# Editing a nanobody against a bacterial DUF4365 protein

An arginine stood out at this site on a bacterial DUF4365 domain-containing protein, a positive charge amid largely hydrophobic strands, with a helix nearby. The binder was a 114-residue nanobody, numbered sequentially along its chain. All structures and binding effects here were predicted from modelled interfaces, not measured.

Target: MFDYGIDGEVEFRDNSGQPSGRKIYVQLKSGNSYLRTRRSDGREIFDVKHERHLEYWLSQPVDVFLVIRQTDERTGEQTIRWMNVTSYLKNRSDKQSRQIVFDGEPLTMKAVWTLRDDYFPRRSSS

Starting binder: QVQLVESGGGLVQAGGSLRLSCAASGSTEPYEWEGWYRQAPGKQRELVAAILGGILTIYADSVKGRFTLSRDNAKNTVYLQMNSLKPEDTAVYYCNVVVRYEYWGQGTQVTVSS

Predicted structure:
């Protein structure tokens, strides 16, 4: 079973409120089994089963964000973090690794608006 | 302490429509996650649609183009408009919300007859 898993698509509005054509794709993983702590350096790792899954994400016309939702089993507290995995894959030195170092940040309304603003920076006062 | 009140389930013929509602109360913080899961008999609970960070809407592939998730901020209510319903949409639908902790509704039955 091949999991090509694009779970969502978001199109941002431009600064005039019109459809912009700027989109992201979202891949959601919910559960505590998707990240492991790598013994050598303590980093959180998302393991990809097949190299073609990475190639699939890289082949998309827009960036793919990996969203991971976890539950602290002791307290019940939820953590929802997201990471631009396309940018990560393009910028990492080991292009063939099936390990993604997950450095996701909290998925909040502010984080989404910050991303949207990065696509449509306001003209600086000049 | 978030309280969830679900409504809108029922019996409908294939091709019909239903609108599910989930009214949430008890938190003044923005919801990190709000949406709907469903569980058919003998199957695992699966995501149907969710709003992440108040803005990012995602849908399961099986419902794209037929279901629309929306919210009314004034009423703190999330709606799932279900159009072009099929027998395979038959399930118990659960509202799910996260504000620090996860909260679930009691579930509402949707039955689509052929």
């Amino acid at each position: 079973m091949f999991d090509y898993g694009i779970d969502g698509e978001v199109e941002f509005r431009d600064n005039s409120g019109q459809p912009s054509g700027r989109k992201i794709y979202v891949q959601l993983k919910s559960g505590n089994s998707y990240l492991r702590t790598r013994r050598s350096d303590g980093r959180e790792i998302f393991d990809v089963k097949h190299e073609r899954h990475l190639e699939y994400w890289l082949s998309q016309p827009v960036d793919v964000f990996l969203v991971i939702r976890q539950t602290d089993e002791r307290t019940g507290e939820q953590t929802i973090r997201w990471m631009n995995v396309t940018s990560y894959l393009k910028n990492r030195s080991d292009k063939q690794s099936r390990q993604i170092v997950f450095d996701g940040e909290p998925l909040t309304m502010k984080a989404v608006w910050t991303l949207r603003d990065d696509y449509f920076p306001r003209r600086s006062s000049s | 302490q978030v309280q969830l009140v679900e409504s809108g389930g029922g019996l409908v013929q294939a091709g019909g429509s239903l609108r599910l509602s989930c009214a949430a109360s008890g938190s003044t913080e923005p919801y990190e996650w709000e949406g709907w899961y469903r569980q058919a008999p003998g199957k695992q609970r699966e995501l149907v649609a969710a709003i992440l960070g108040g803005i990012l809407t995602i849908y399961a592939d099986s419902v794209k183009g037929r279901f629309t998730l929306s919210r009314d901020n004034a009423k703190n209510t999330v709606y799932l408009q279900m159009n072009s319903l099929k027998p395979e949409d038959t399930a118990v639908y659960y509202c799910n919300v996260v504000v620090r902790y996860e909260y679930w509704g009691q579930g509402t039955q949707v039955t689509v007859s052929s």

In the starting model, the binder's Tyr37, Asn96 and Glu102 made polar contacts with that arginine, the target's Arg69. Each candidate was an edited copy of the running best, initially this starting binder.

## Tyrosine 59 to tryptophan, arginine 100 to serine

Tyr59 in CDR2 grazed the target's Asp7. Arg100 in CDR3 formed a salt bridge with the target's Glu77 and a backbone hydrogen bond with Gln78. The predicted verdict was a severely impaired binder, with no reliable pose. Losing the salt bridge was a plausible cause, though the bulky tryptophan could also have contributed.

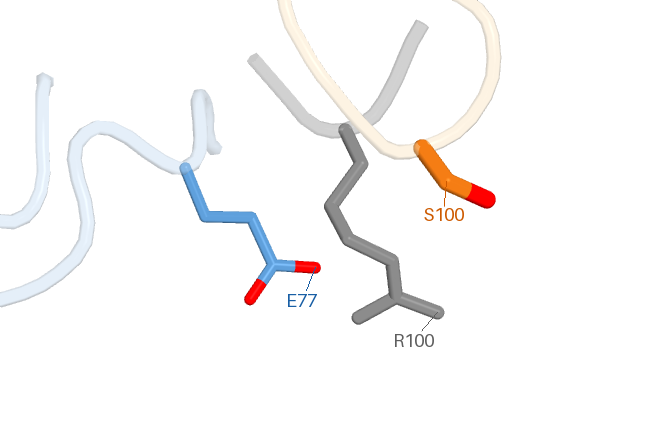
Arginine 100 to serine beside the target's Glu77, with the old side chain gray, the new one orange and target residues blue. Only one of the repeated predictions is pictured each time, with dashes for its possible hydrogen bonds; some don't hold up in repeat predictions, and the text doesn't count them.

## Leucine 56 to phenylalanine, tyrosine 101 to serine

Leu56 in CDR2 nestled against the target's Val10, Trp82 and Val112, while Tyr101 in CDR3 lay on its Gly76 and Glu77. The modelled interaction suffered badly, and no convincing complex emerged. Phenylalanine may have crowded a snug patch, or serine may have left the tyrosine's surface uncovered.

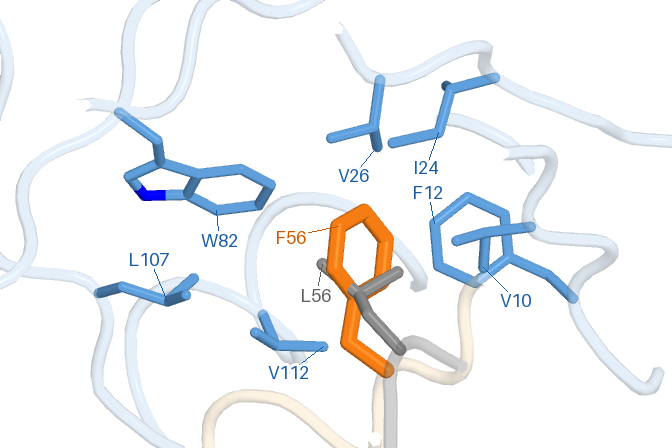
Leucine 56 to phenylalanine among target residues including Val10, Trp82 and Val112.

## Glutamate 102 to leucine

Glu102 in CDR3 formed a salt bridge with the target's Arg69 and rested against Gln78. Relative to the running best, the edit left the predicted association about the same, and it was not kept. Leucine retained the Gln78 contact, but the salt bridge disappeared, as did the hydrogen bond from the binder's Asn96 to Arg69. Those links were apparently dispensable.

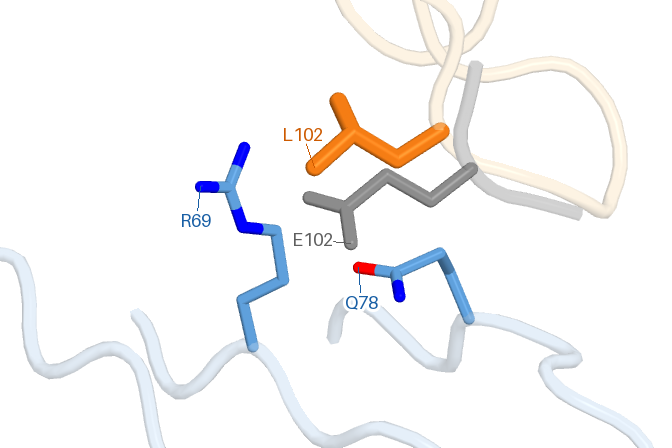
Glutamate 102 to leucine near the target's Arg69 and Gln78.

## Glutamate 32 to serine, tyrosine 101 to arginine

Glu32 in CDR1 brushed the target's Ile80, and Tyr101 covered its Gly76 and Glu77. Predicted recognition was poorer. Ser32 lightly touched the target's Ile80 and Leu107, and Arg101 only skimmed Thr75 through Gln78. The binder's Glu102 gained a hydrogen bond to Gln78, but its Arg100 lost the salt bridge to Glu77, suggesting that the added arginine unsettled its neighbour.

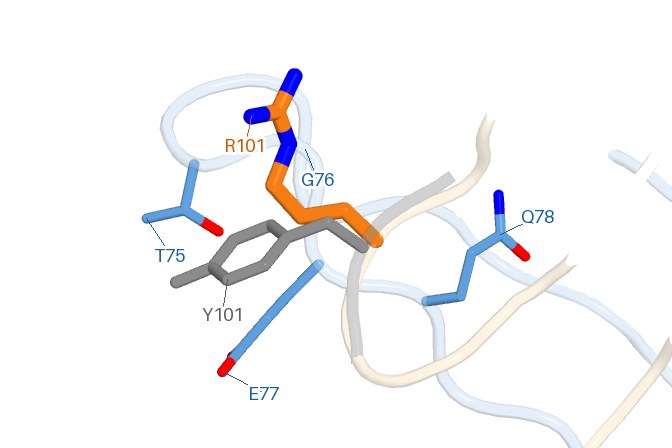
Tyrosine 101 to arginine alongside the target's Thr75 through Gln78.

## Glutamate 102 to arginine

This edit reversed the charge that paired with the target's Arg69. Expected affinity sank far below the running best, and the binder could not be placed reliably. Since neutral leucine had been tolerated, repulsion from Arg69 was a likelier explanation than the missing salt bridge.

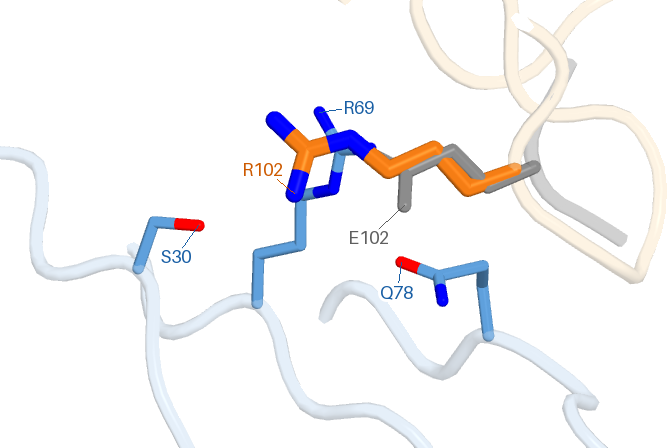
Glutamate 102 to arginine, laid onto the earlier design's pose, near the target's Ser30, Arg69 and Gln78.

## Leucine 52 to aspartate, tyrosine 101 to asparagine

Leu52 in CDR2 sat against the target's Val67 and Leu107, and Tyr101 against its Gly76 and Glu77. Together the edits greatly impaired predicted binding, leaving no trustworthy pose. Burying a charge against hydrocarbon is usually costly, but losing the aromatic ring may also have mattered.

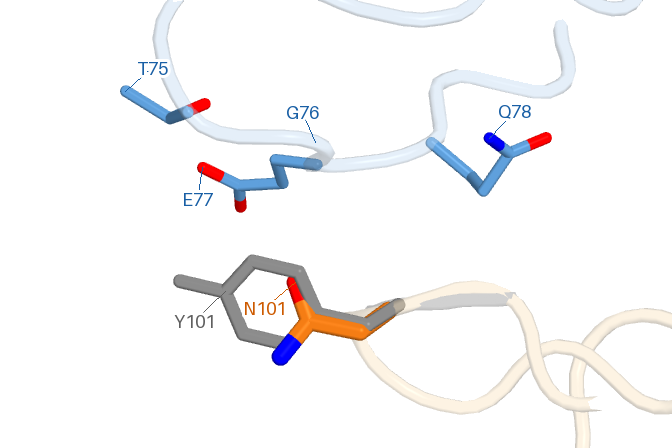
Tyrosine 101 to asparagine, laid onto the earlier design's pose, beside the target's Thr75 through Gln78.

## Tyrosine 101 to histidine, glutamate 102 to aspartate

These neighbours contacted the target's Gly76 and Glu77, and its Arg69 and Gln78, respectively. The computed verdict was a much weaker binder, without a credible pose. Both edits preserved some chemistry but shortened the side chain, so reach may have mattered. Leucine's tolerance at 102 cast suspicion on the histidine, without clearing the aspartate.

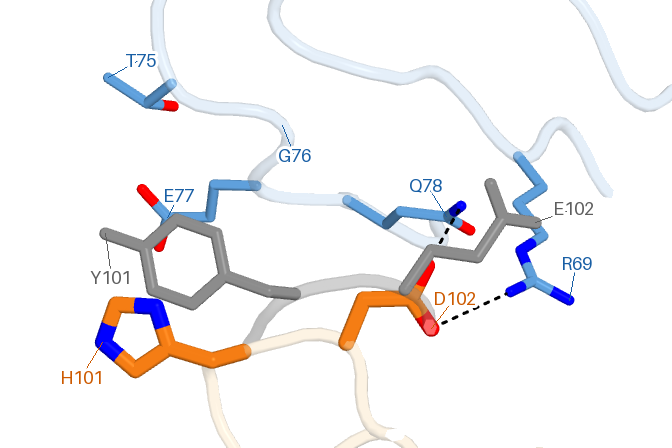
Tyrosine 101 to histidine and glutamate 102 to aspartate near the target's Arg69, Glu77 and Gln78.

## Tyrosine 59 to asparagine, tyrosine 101 to tryptophan

Tyr59 just reached the target's Asp7, while Tyr101 lay over its Gly76 and Glu77. The predicted interaction suffered. Asn59 still grazed Asp7, and Trp101 extended the ring's coverage to the target's Thr75, so the contacts did not explain the decline.

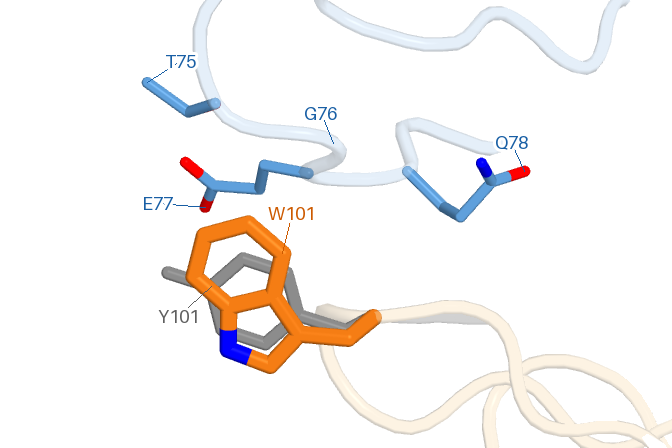
Tyrosine 101 to tryptophan against the target's Thr75 through Gln78.

## Glutamate 32 to tyrosine

Glu32 had only glancing contact with the target's Ile80. Relative to the running best, the edit weakened the modelled association. Tyr32 pressed against the target's Ile80, Leu107 and Thr108, yet the extra contact brought no benefit, for reasons the model left unclear.

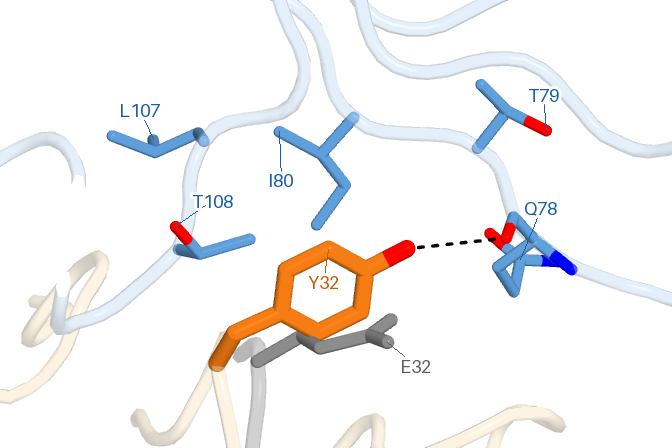
Glutamate 32 to tyrosine near the target's Ile80, Leu107 and Thr108.

## Glycine 53 to alanine

Gly53 in CDR2 hovered at the edge of the target's Leu107, Thr108 and Met109. Predicted recognition was better, and this candidate became the running best. Ala53 settled against Leu107 and Thr108, although the binder's Tyr37 lost its hydrogen bond to Arg69 and its Leu52 eased off Val67. The methyl group probably filled a small gap and may have stiffened the loop.

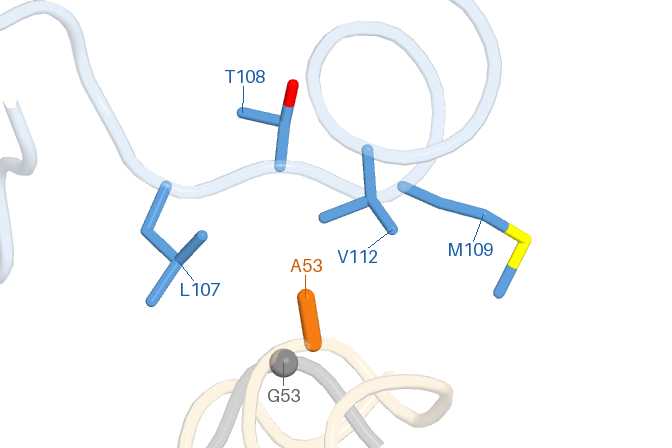
Glycine 53 to alanine facing the target's Leu107, Thr108, Met109 and Val112.

## Isoleucine 51 to tyrosine, tyrosine 59 to threonine

Ile51 in CDR2 had no lasting target contact, and Tyr59 brushed the target's Asp7 and Gly8. Expected affinity fell below the running best. Neither position gained contacts. The binder's Tyr37 recovered its bond to Arg69, but Ala53 slipped off the target's Leu107, hinting that the edits had shifted CDR2.

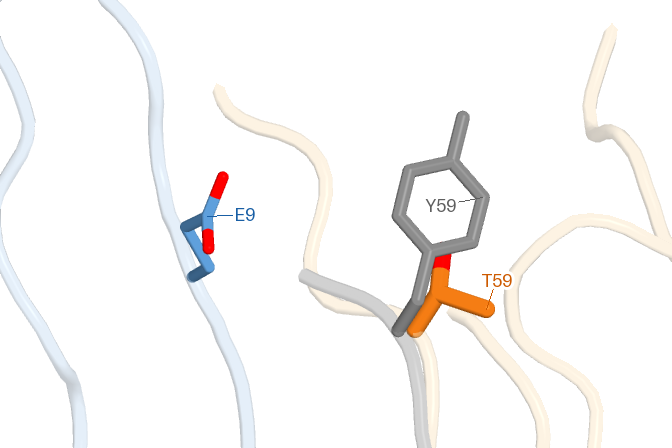
Tyrosine 59 to threonine near the target's Glu9.

## Isoleucine 55 to glutamate

Ile55 in CDR2 leaned on the target's helix at Met109 and Val112. The edit improved predicted binding and was carried forward alongside Ala53. Glu55 kept both contacts and also lay against the target's Trp113, forming a hydrogen bond with it. Its carbon stem apparently supplied the packing while its carboxylate found a polar partner.

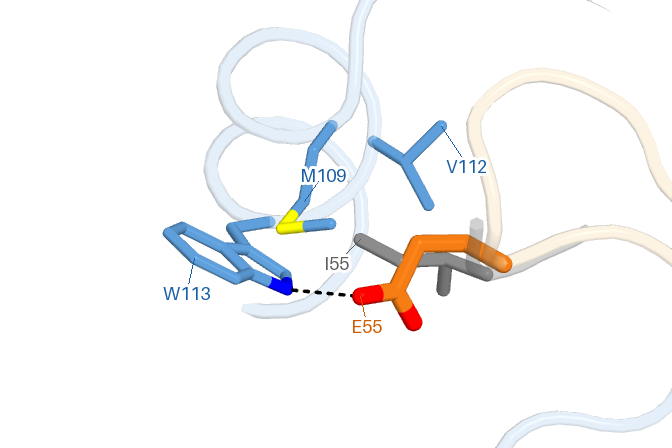
Isoleucine 55 to glutamate beside the target's Met109, Val112 and Trp113.

## Leucine 52 to phenylalanine

Leu52 contacted the target's Val67 and Leu107. The predicted verdict was a heavily impaired binder. Phe52 held only Leu107, and the neighbouring Ala53 lost its own hold on that residue. A new salt bridge from the binder's Lys64 to the target's Glu9 did not compensate. The rigid ring probably pushed the loop out of place.

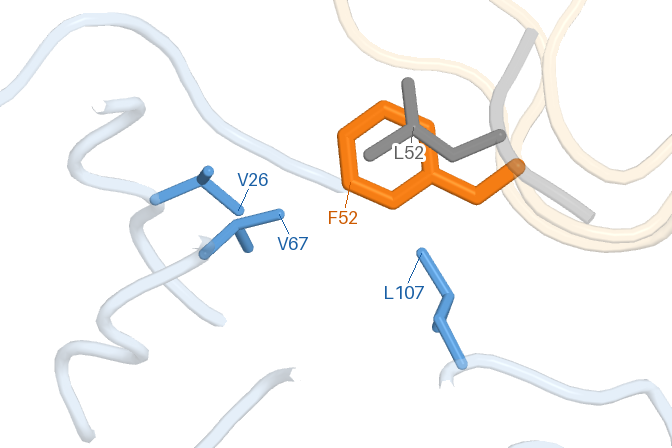
Leucine 52 to phenylalanine near the target's Val26, Val67 and Leu107.

## Leucine 56 to tyrosine

Leu56 now sat among the target's Val10, Trp82, Leu107 and Val112. The computed interaction suffered greatly, and no dependable pose remained. Like the earlier phenylalanine candidate, this suggested too little room for a ring, and here no second edit could share the blame.

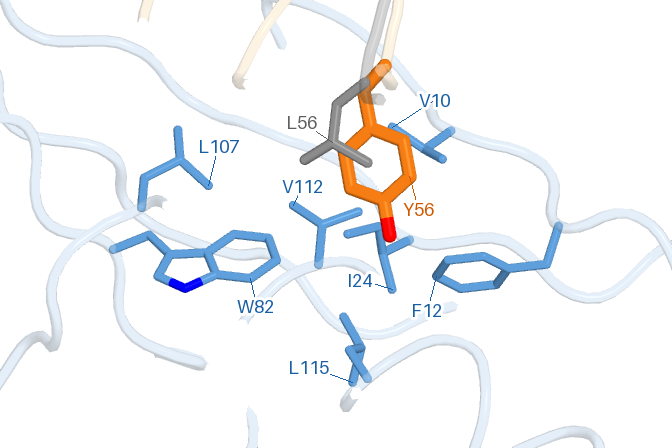
Leucine 56 to tyrosine among target residues including Val10, Trp82, Leu107 and Val112.

## Leucine 52 to tyrosine

Leu52 still bridged the target's Val67 and Leu107. Relative to the running best, the edit sharply weakened the predicted association, leaving the binder's position uncertain. Tyrosine likely shared phenylalanine's awkward shape while adding a hydroxyl to an oily patch.

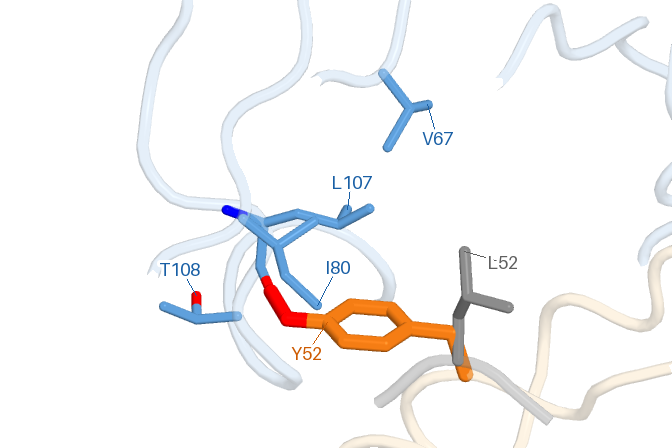
Leucine 52 to tyrosine near the target's Val67, Ile80, Leu107 and Thr108.

## Glutamate 32 to glutamine, leucine 52 to methionine

Glu32 skimmed the target's Gln78 and Ile80, and Leu52 met its Val67 and Leu107. Modelled recognition was better, and both edits joined the running best. Gln32 additionally brushed Leu107, while Met52 kept Leu107 but released Val67. The binder's Leu56 reached the target's Phe12, Ile58 reached Val10, and Tyr59 formed a backbone hydrogen bond with Glu9. Flexible methionine may have let CDR2 settle where rings could not, but neither edit was tested alone.

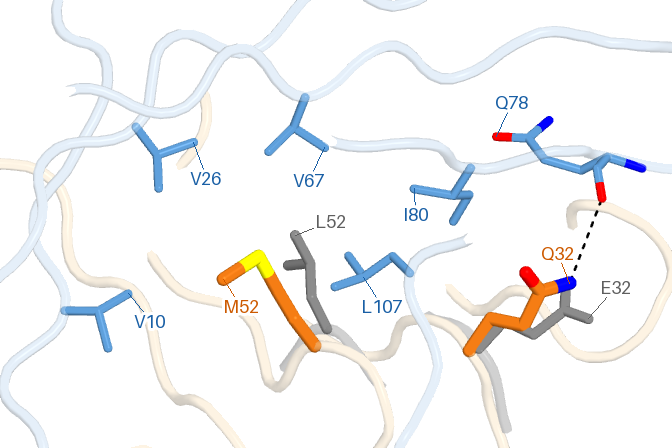
Leucine 52 to methionine and glutamate 32 to glutamine near the target's Val67, Gln78, Ile80 and Leu107.

## Alanine 53 to methionine

Ala53 fitted against the target's Leu107 and Thr108. Expected affinity dropped below the running best. Met53 spread onto the target's Met109 and Val112, but the binder's Glu55 lost its packing and hydrogen bond with Trp113, and its Asp61 approached the like-charged Glu9 of the target. The longer side chain seemed to overfill the gap and displace its neighbours.

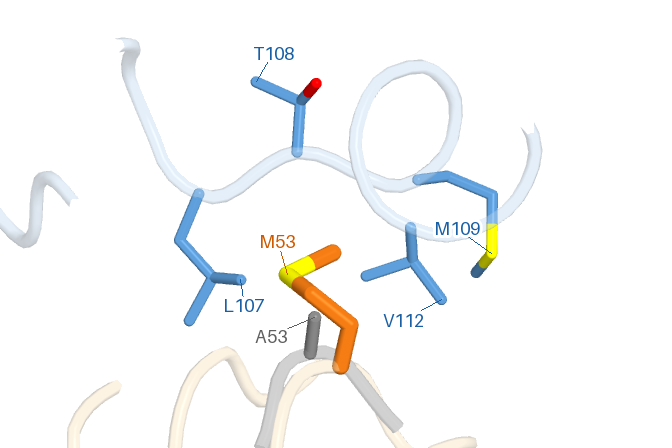
Alanine 53 to methionine against the target's Leu107, Thr108, Met109 and Val112.

## The resulting design

The overall best combined glutamate 32 to glutamine, leucine 52 to methionine, glycine 53 to alanine and isoleucine 55 to glutamate. It was predicted to bind far better than the starting binder, with a confidently modelled interface.

Final binder: QVQLVESGGGLVQAGGSLRLSCAASGSTEPYQWEGWYRQAPGKQRELVAAIMAGELTIYADSVKGRFTLSRDNAKNTVYLQMNSLKPEDTAVYYCNVVVRYEYWGQGTQVTVSS

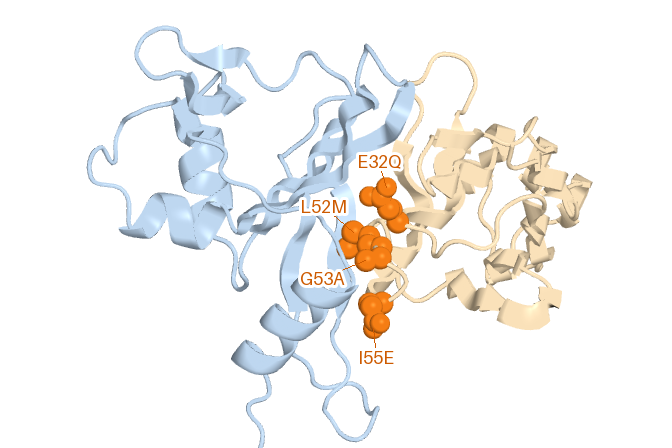
The final complex, with the target pale blue, the binder pale orange and the side chains that differ from the start as orange spheres.

## What this target wants from a binder

The predictions favored a closely fitted CDR2 on the target's hydrophobic face. That meant methionine or leucine at binder position 52 and a small alanine at 53, both against the target's Leu107. Glutamate at 55 could lie along the helix and hydrogen-bond to Trp113, while leucine at 56 suited the target's Val10, Phe12, Trp82 and Val112.

Around the target's Arg69, the final model retained the binder's Trp33, Tyr37, Asn96 and Glu102, although leucine served about equally at 102. The binder's Ile58, Tyr59 and Lys64 held the strand around Glu9, and its Val98, Arg100 and Tyr101 covered the stretch from Gly76 to Ile80. Every candidate replacing Tyr59, Arg100 or Tyr101 was predicted to bind worse, but each carried two edits, so keeping those residues was a cautious preference.

The predictions argued against rings at binder positions 32, 52 and 56, a long side chain at 53, and a positive charge at 102. Additional contact tended to pay only when the neighbouring residues kept their fit.